The binder covers a mostly basic surface on the J domain of Sis1 from Saccharomyces cerevisiae: a helix rich in lysine and arginine, a small hydrophobic patch along it, and the following His-Pro-Asp loop.

Target sequence: ETKLYDLLGVSPSANEQELKKGYRKAALKYHPDKPTGDTEKFKEISEAFEILNDPQKREIYDQYGLE

Starting binder: SRLRRLFRVIAEALAELVEDEENRGLSPEEVVEKLVRAARRRAGDFSPEEVDSLIRRTRGELAFVVEQFREDNGEIPPEELVEEFVDYMADGYQ

Predicted structure:
């Protein structure tokens, strides 16, 4: 399962810096203030980053997915 | 493009403000409030109205950038963050 990585536009093998860069890009692309923004997508991206940027949560996600 | 040049003016001013220790205690939104004057100093041939208008339209995004810059703890070179900012910010306004 790679859904959260896909939301950030990064590889499942992404290191911490690649995760942060992907997060910044995706968050700004969909930011609610932007004409092309999307509040729901922005929330999904933020939630994905909260999981993937935490080593413990990331390990659980890599092993069990979102269930 | 002219819009990308203006975003660069703004991004460079923002990086300067974030790196200034006098501003460490300010909220991201307060840093953005100081941005108007700092960006005007870098404006070149852009009018004050153009600078003010773009900052006002993008205040939330600019505050987000301040937050990300601070959470990075200086691991990203400032000029690299500016380039990412210009690319990511301009993409939705053309």
């Amino acid at each position: 399962e790679t859904k959260l990585y896909d939301l950030l536009g990064v590889s499942p093998s992404a290191n911490e810096q690649e995760l942060k860069k992907g997060y910044r890009k995706a968050a700004l692309k969909y930011h609610p203030d932007k004409p092309t923004g999307d509040t729901e997508k922005f929330k999904e991206i933020s939630e994905a980053f909260e999981i993937l940027n935490d080593p413990q949560k990331r390990e659980i996600y890599d092993q069990y997915g979102l269930e | 493009s002219r819009l990308r040049r203006l975003f660069r003016v703004i991004a460079e001013a923002l990086a300067e403000l974030v790196e200034d220790e006098e501003n460490r205690g300010l909220s991201p939104e307060e840093v953005v409030e100081k941005l108007v004057r700092a960006a005007r100093r870098r404006a070149g041939d852009f009018s004050p109205e153009e600078v003010d208008s773009l900052i006002r339209r993008t205040r939330g995004e600019l505050a987000f950038v301040v937050e990300q810059f601070r959470e990075d703890n200086g691991e990203i070179p400032p000029e690299e963050l500016v380039e990412e900012f210009v690319d990511y910010m301009a993409d939705g306004y053309q």

The binder's third and fourth helices lie against target residues Q17 to P35, with binder F64 seated among target Y23, R24, A27 and L28. All structures and binding outcomes here are computed, not measured. Each variant makes substitutions in the current lead, initially the starting binder, and is compared with it.

## Variant 1: E84Q

Binder E84, on helix 4, forms salt bridges with target K21 and R24. Replacing it with glutamine slightly increases predicted affinity, and this becomes the current lead. Q84 still rests against K21 and hydrogen-bonds to R24, which also gains contact with binder F85. A neutral polar group apparently suffices here.

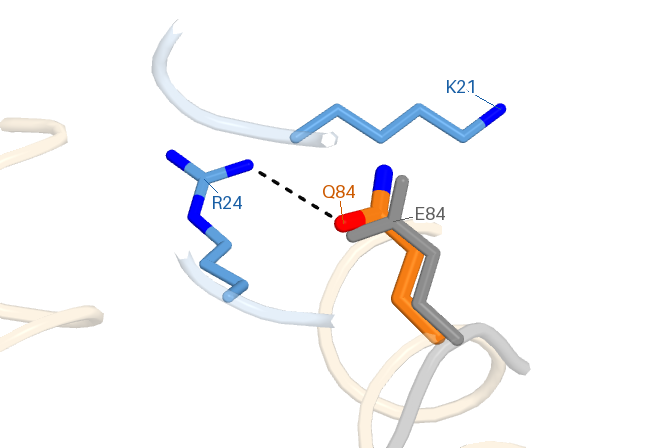
E84Q beside target K21 and R24, with the old side chain gray, the new one orange and target residues blue. The close-ups each come from a single predicted structure, whose polar contacts are dashed; the discussion ignores those that don't recur across predictions.

## Variant 2: A63R/Q84E/Y88E

Binder Y88 lies across target R24, K25 and L28, Q84 touches K21 and R24, and A63 has no stable partner. The combination is predicted to weaken binding and is dropped. E84 restores a salt bridge to target R24, but E88 packs only against L28, and backbone hydrogen bonds to target H31 and D33 disappear. Either loss could contribute.

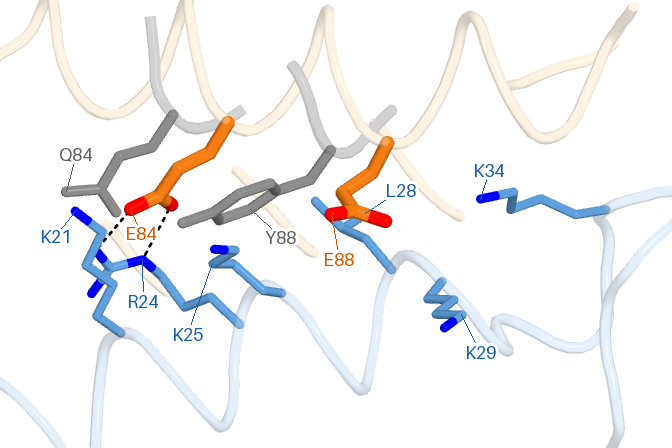
Y88E and Q84E with target K21, R24, K25, L28, K29 and K34.

## Variant 3: E61A/E71M/Q84E

On helix 3, binder E61 touches target L28 and H31 and pairs with K34, close to the like-charged D33. Binder E71 grazes target K20, and Q84 hydrogen-bonds to R24. The substitutions are predicted to be neutral and are not kept. A61 loses the salt bridge and most packing, while M71 reaches target F49. Relief of repulsion may offset the losses.

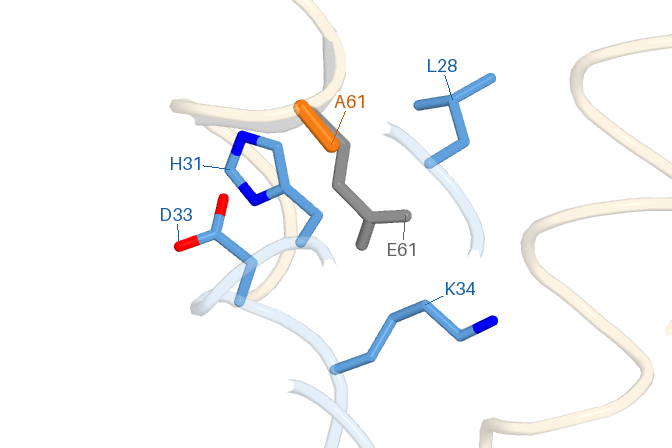
E61A with target L28, H31, D33 and K34.

## Variant 4: G60S/E75G/Y93F

Binder G60 makes backbone hydrogen bonds to target H31 and D33, E75 bonds to Q17, and Y93 rests on K34 and P35. The modelled interaction gets far weaker, so the current lead stands. S60 bonds to target D33 but loses H31, G75 releases Q17, and F93 retains its packing. Serine may fit poorly where the backbone approaches the target so closely, though its effect is not isolated.

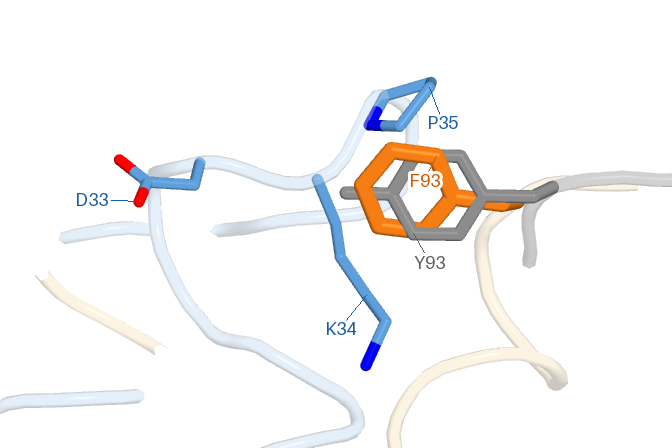
Y93F with target D33, K34 and P35.

## Variant 5: D72N/P78V/Q84E/Y88E

Binder D72 forms a salt bridge with target R24, which Q84 and Y88 also touch, while P78 makes no lasting contact. This variant slightly outperforms in silico and becomes the current lead. E84 takes over the salt bridge, E88 lies against target K25 and L28, and neither N72 nor V78 engages the target. Q84E/Y88E also appears in variant 2, so context seems to matter; perhaps removing D72 avoids crowding acids around target R24.

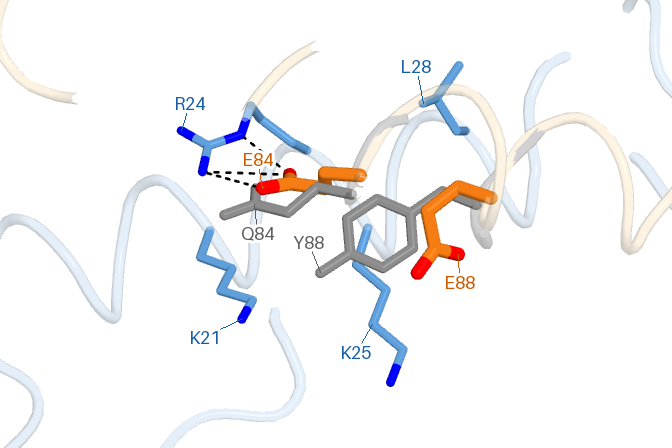
Y88E and Q84E with target K21, R24, K25 and L28.

## Variant 6: E61A/V65I/E75A

Binder E61 pairs with target K34, V65 just brushes L28, and E75 engages Q17 and K20. Predicted affinity hardly moves, and nothing is carried forward. The larger I65 packs against target L28, while the alanines give up both salt bridges. Those bridges may be worth little, or the added packing may compensate.

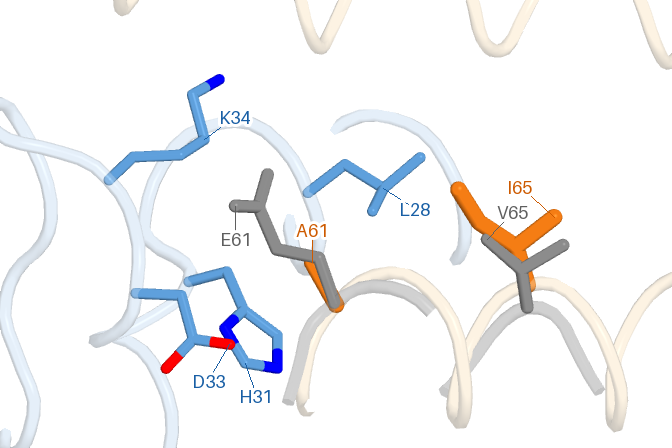
E61A and V65I with target L28, H31, D33 and K34.

## Variant 7: E61L/E75G/Y93F

Binder E61 and Y93 both touch the target loop, and E75 reaches target Q17 and K20. The modelled interaction is about as strong as before, leaving the current lead in place. L61 packs against target L28, H31 and D33, F93 stays on K34 and P35, and G75 loses contact. Tolerance of E75G/Y93F here points to G60S as the likely liability in variant 4, although the backgrounds differ.

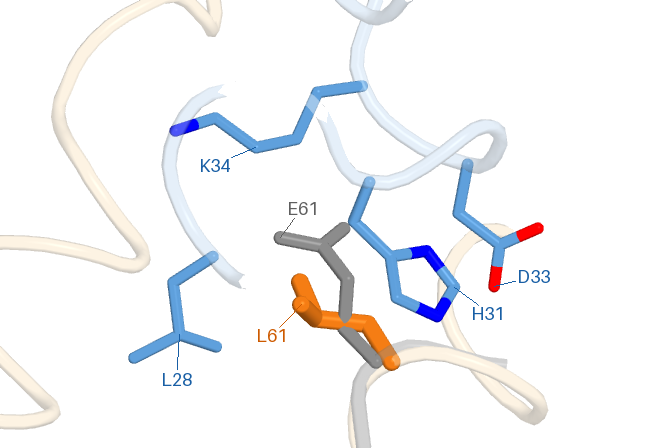
E61L with target L28, H31, D33 and K34.

## Variant 8: R24E/R59A/E61M

The binder's own R24 is a loop residue without a target partner; its R59 skims target D33, and E61 sits beside that same acid. Predicted affinity increases, and all three substitutions enter the current lead. M61 lies against target L28, H31 and K34, with a backbone hydrogen bond to D33. Flexible, uncharged methionine plausibly fills this site without repulsion. Binder E24 and A59 add no contacts, but their more negative net charge may suit the basic target.

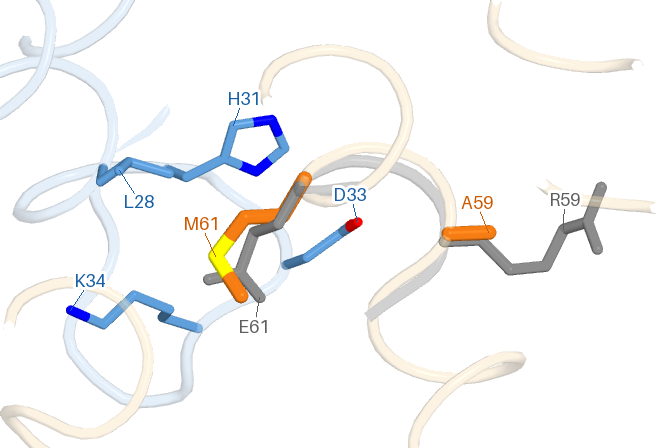
E61M and R59A with target L28, H31, D33 and K34.

## Variant 9: M61L/M89Y/Y93F

Binder M61 covers target L28, H31 and K34, M89 lightly touches L28 and K34, and Y93 rests on K34 and P35. The set is predicted to be strongly deleterious and is discarded. Y89 now occupies target K34 and P35, F93 scarcely reaches P35, and binder L81 and F85 leave target R24. The ring at 89 may displace its neighbours and shift helix 4.

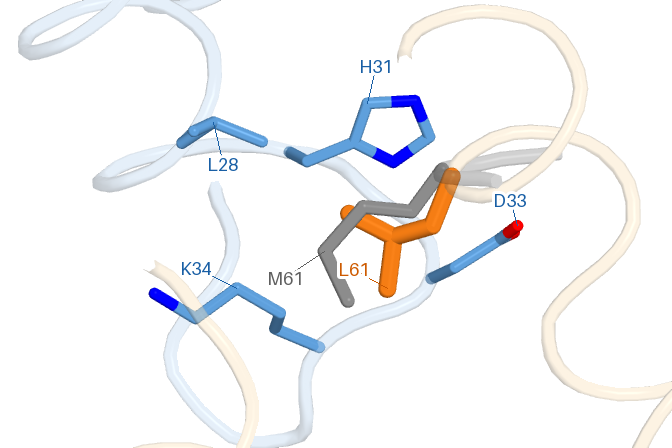
M61L with target L28, H31, D33 and K34.

## Variant 10: T58N/M61L/E88Y/G92A

Binder T58 and G92 skim the target loop, M61 packs against it, and E88 lies on target K25 and L28. Predicted affinity decreases sharply, so none is kept. Y88 reaches target R24 and A92 meets K34, but binder F64 loses target R24, and F85 loses both R24 and L28. Added bulk at 88 or 92 may push the phenylalanines away.

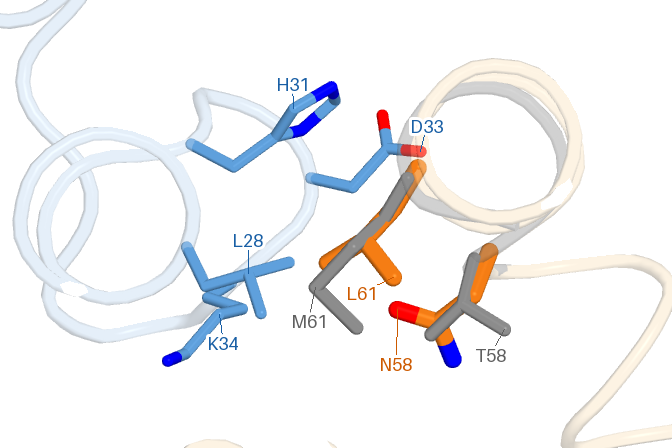
M61L and T58N with target L28, H31, D33 and K34.

## Variant 11: V51I

Binder V51, on helix 3, has no regular contact with the target. Isoleucine is predicted to be neutral and is not adopted. I51 also stays out of the interface, and the lost packing between binder E84 and target K21 seems to cost little.

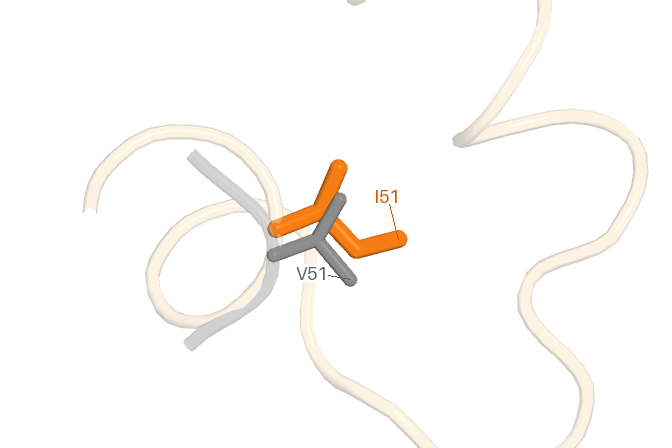
V51I, with no target residue close enough to draw.

## Variant 12: A13G/R57S/M61L

Binder A13 lies on helix 1 outside the interface, R57 grazes target D33, and M61 contacts L28, H31 and K34. The variant roughly matches the current lead in silico and does not replace it. L61 keeps methionine's partners, suggesting that the large losses in variants 9 and 10 depend on the accompanying substitutions.

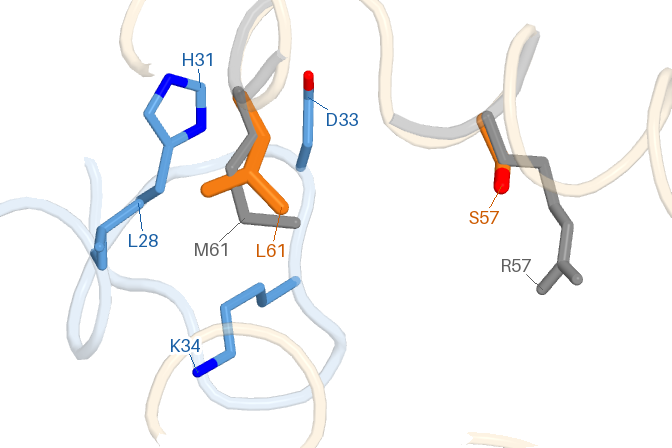
M61L and R57S with target L28, H31, D33 and K34.

## Variant 13: Q68Y/E75Y/F85Y/M89W

Binder Q68 and F85 lie against target R24, with F85 also on L28, while E75 and M89 make only glancing contacts. These substitutions are predicted to weaken binding greatly and are rejected. No reliable bound arrangement emerges, so contacts cannot explain the loss. Crowding by the larger aromatics is one possibility.

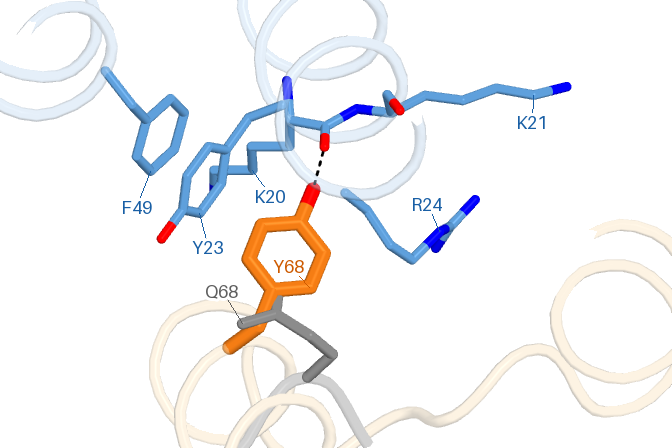
Q68Y with target K20, K21, Y23, R24 and F49.

## Variant 14: L26D/P48D/A63R

Binder L26 is in a loop and P48 and A63 are on helix 3, all without stable target contacts. The modelled interaction gets slightly stronger, making this the current lead. The new residues also lack partners, so contacts offer no explanation. Overall charge or the binder's own fold might be responsible.

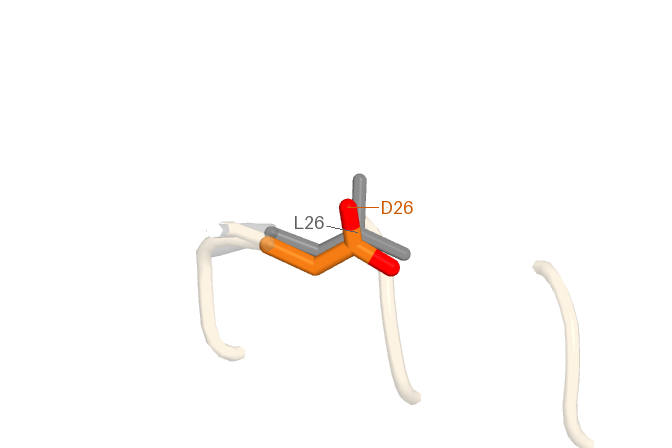
L26D, with no target residue near enough to show.

## Variant 15: T58H/F85M/Y93V

Binder F85 covers target R24 and L28, Y93 covers K34 and P35, and T58 brushes D33. The variant underperforms by a wide margin in silico and is set aside. H58 remains peripheral, M85 only just reaches target L28, and V93 loses contact. Removing two packed rings is the likely cost, though their shares cannot be separated.

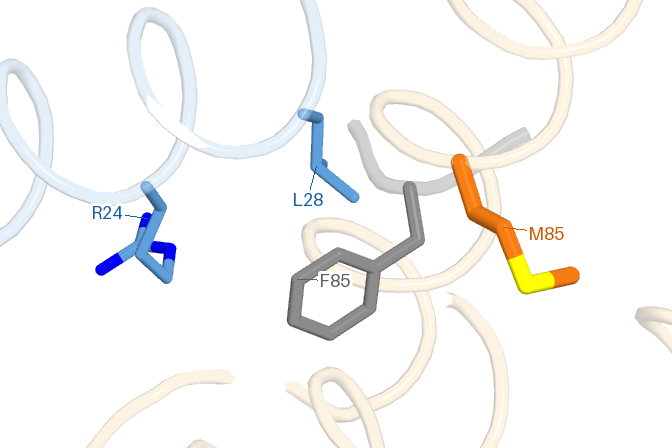
F85M with target R24 and L28.

## Variant 16: L54R/A59P/R63K

Of these helix 3 residues, only binder A59 touches the target, faintly at D33. Predicted affinity decreases, and the current lead is retained. R54 and K63 find no partners, while binder E75, L81 and Y93 lose target Q17, R24 and K34, respectively. Proline may distort the helix just before binder G60 and M61.

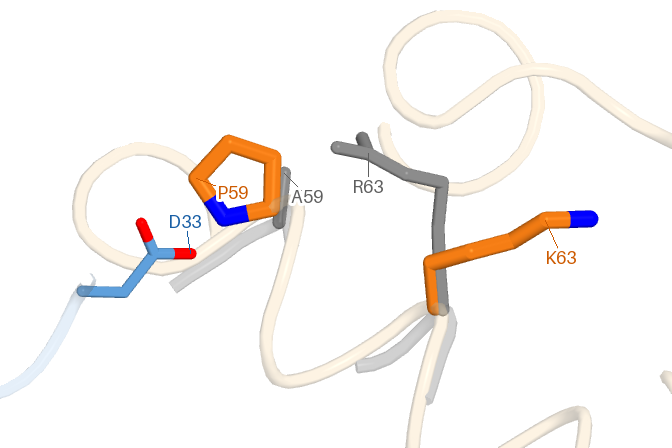
A59P and R63K with target D33.

## The resulting design

The best design is variant 14, whose predicted binding is far stronger than that of the start. It carries R24E/L26D/P48D/R59A/E61M/A63R/D72N/P78V/Y88E, with position 84 returned to glutamate.

Final binder: SRLRRLFRVIAEALAELVEDEENEGDSPEEVVEKLVRAARRRAGDFSDEEVDSLIRRTAGMLRFVVEQFRENNGEIPVEELVEEFVDEMADGYQ

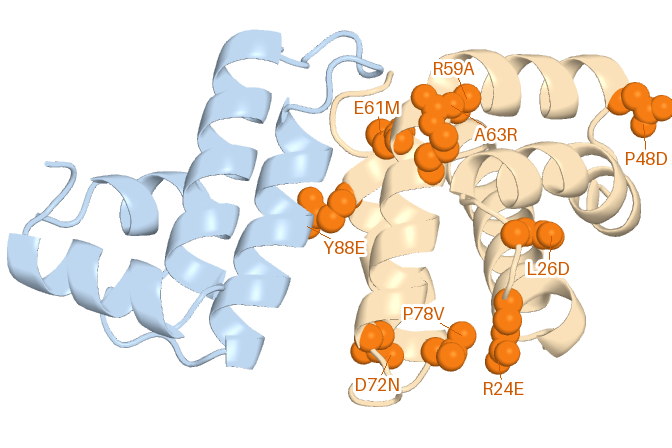
The final complex, with the target pale blue, the binder pale orange and side chains that differ from the start as orange spheres.

## What the target wants

The predictions favor hydrophobic cover over target R24 and L28, supplied by binder F64 and F85 and flanked by Q68 and L81. Beside it, binder position 84 suits a glutamate or glutamine that can pair with target R24. Glutamate at binder 88 works in some backgrounds, and a more negative binder overall may help.

Against the target loop, the models favor glycine at binder 60, an uncharged methionine or leucine at 61, and an aromatic ring at 93 over target K34 and P35. Backbone hydrogen bonds complete the interface, linking binder G60 and M61 to target D33, binder E88 and D91 to target K34, and binder G92 to target T36. The contacts of binder E75 appear dispensable.

The predictions argue against enlarging binder G60 or G92, placing a bulky aromatic at 89, removing the rings at 85 and 93, or putting proline in the middle of helix 3. Each of these cautions is inferred from variants with several substitutions.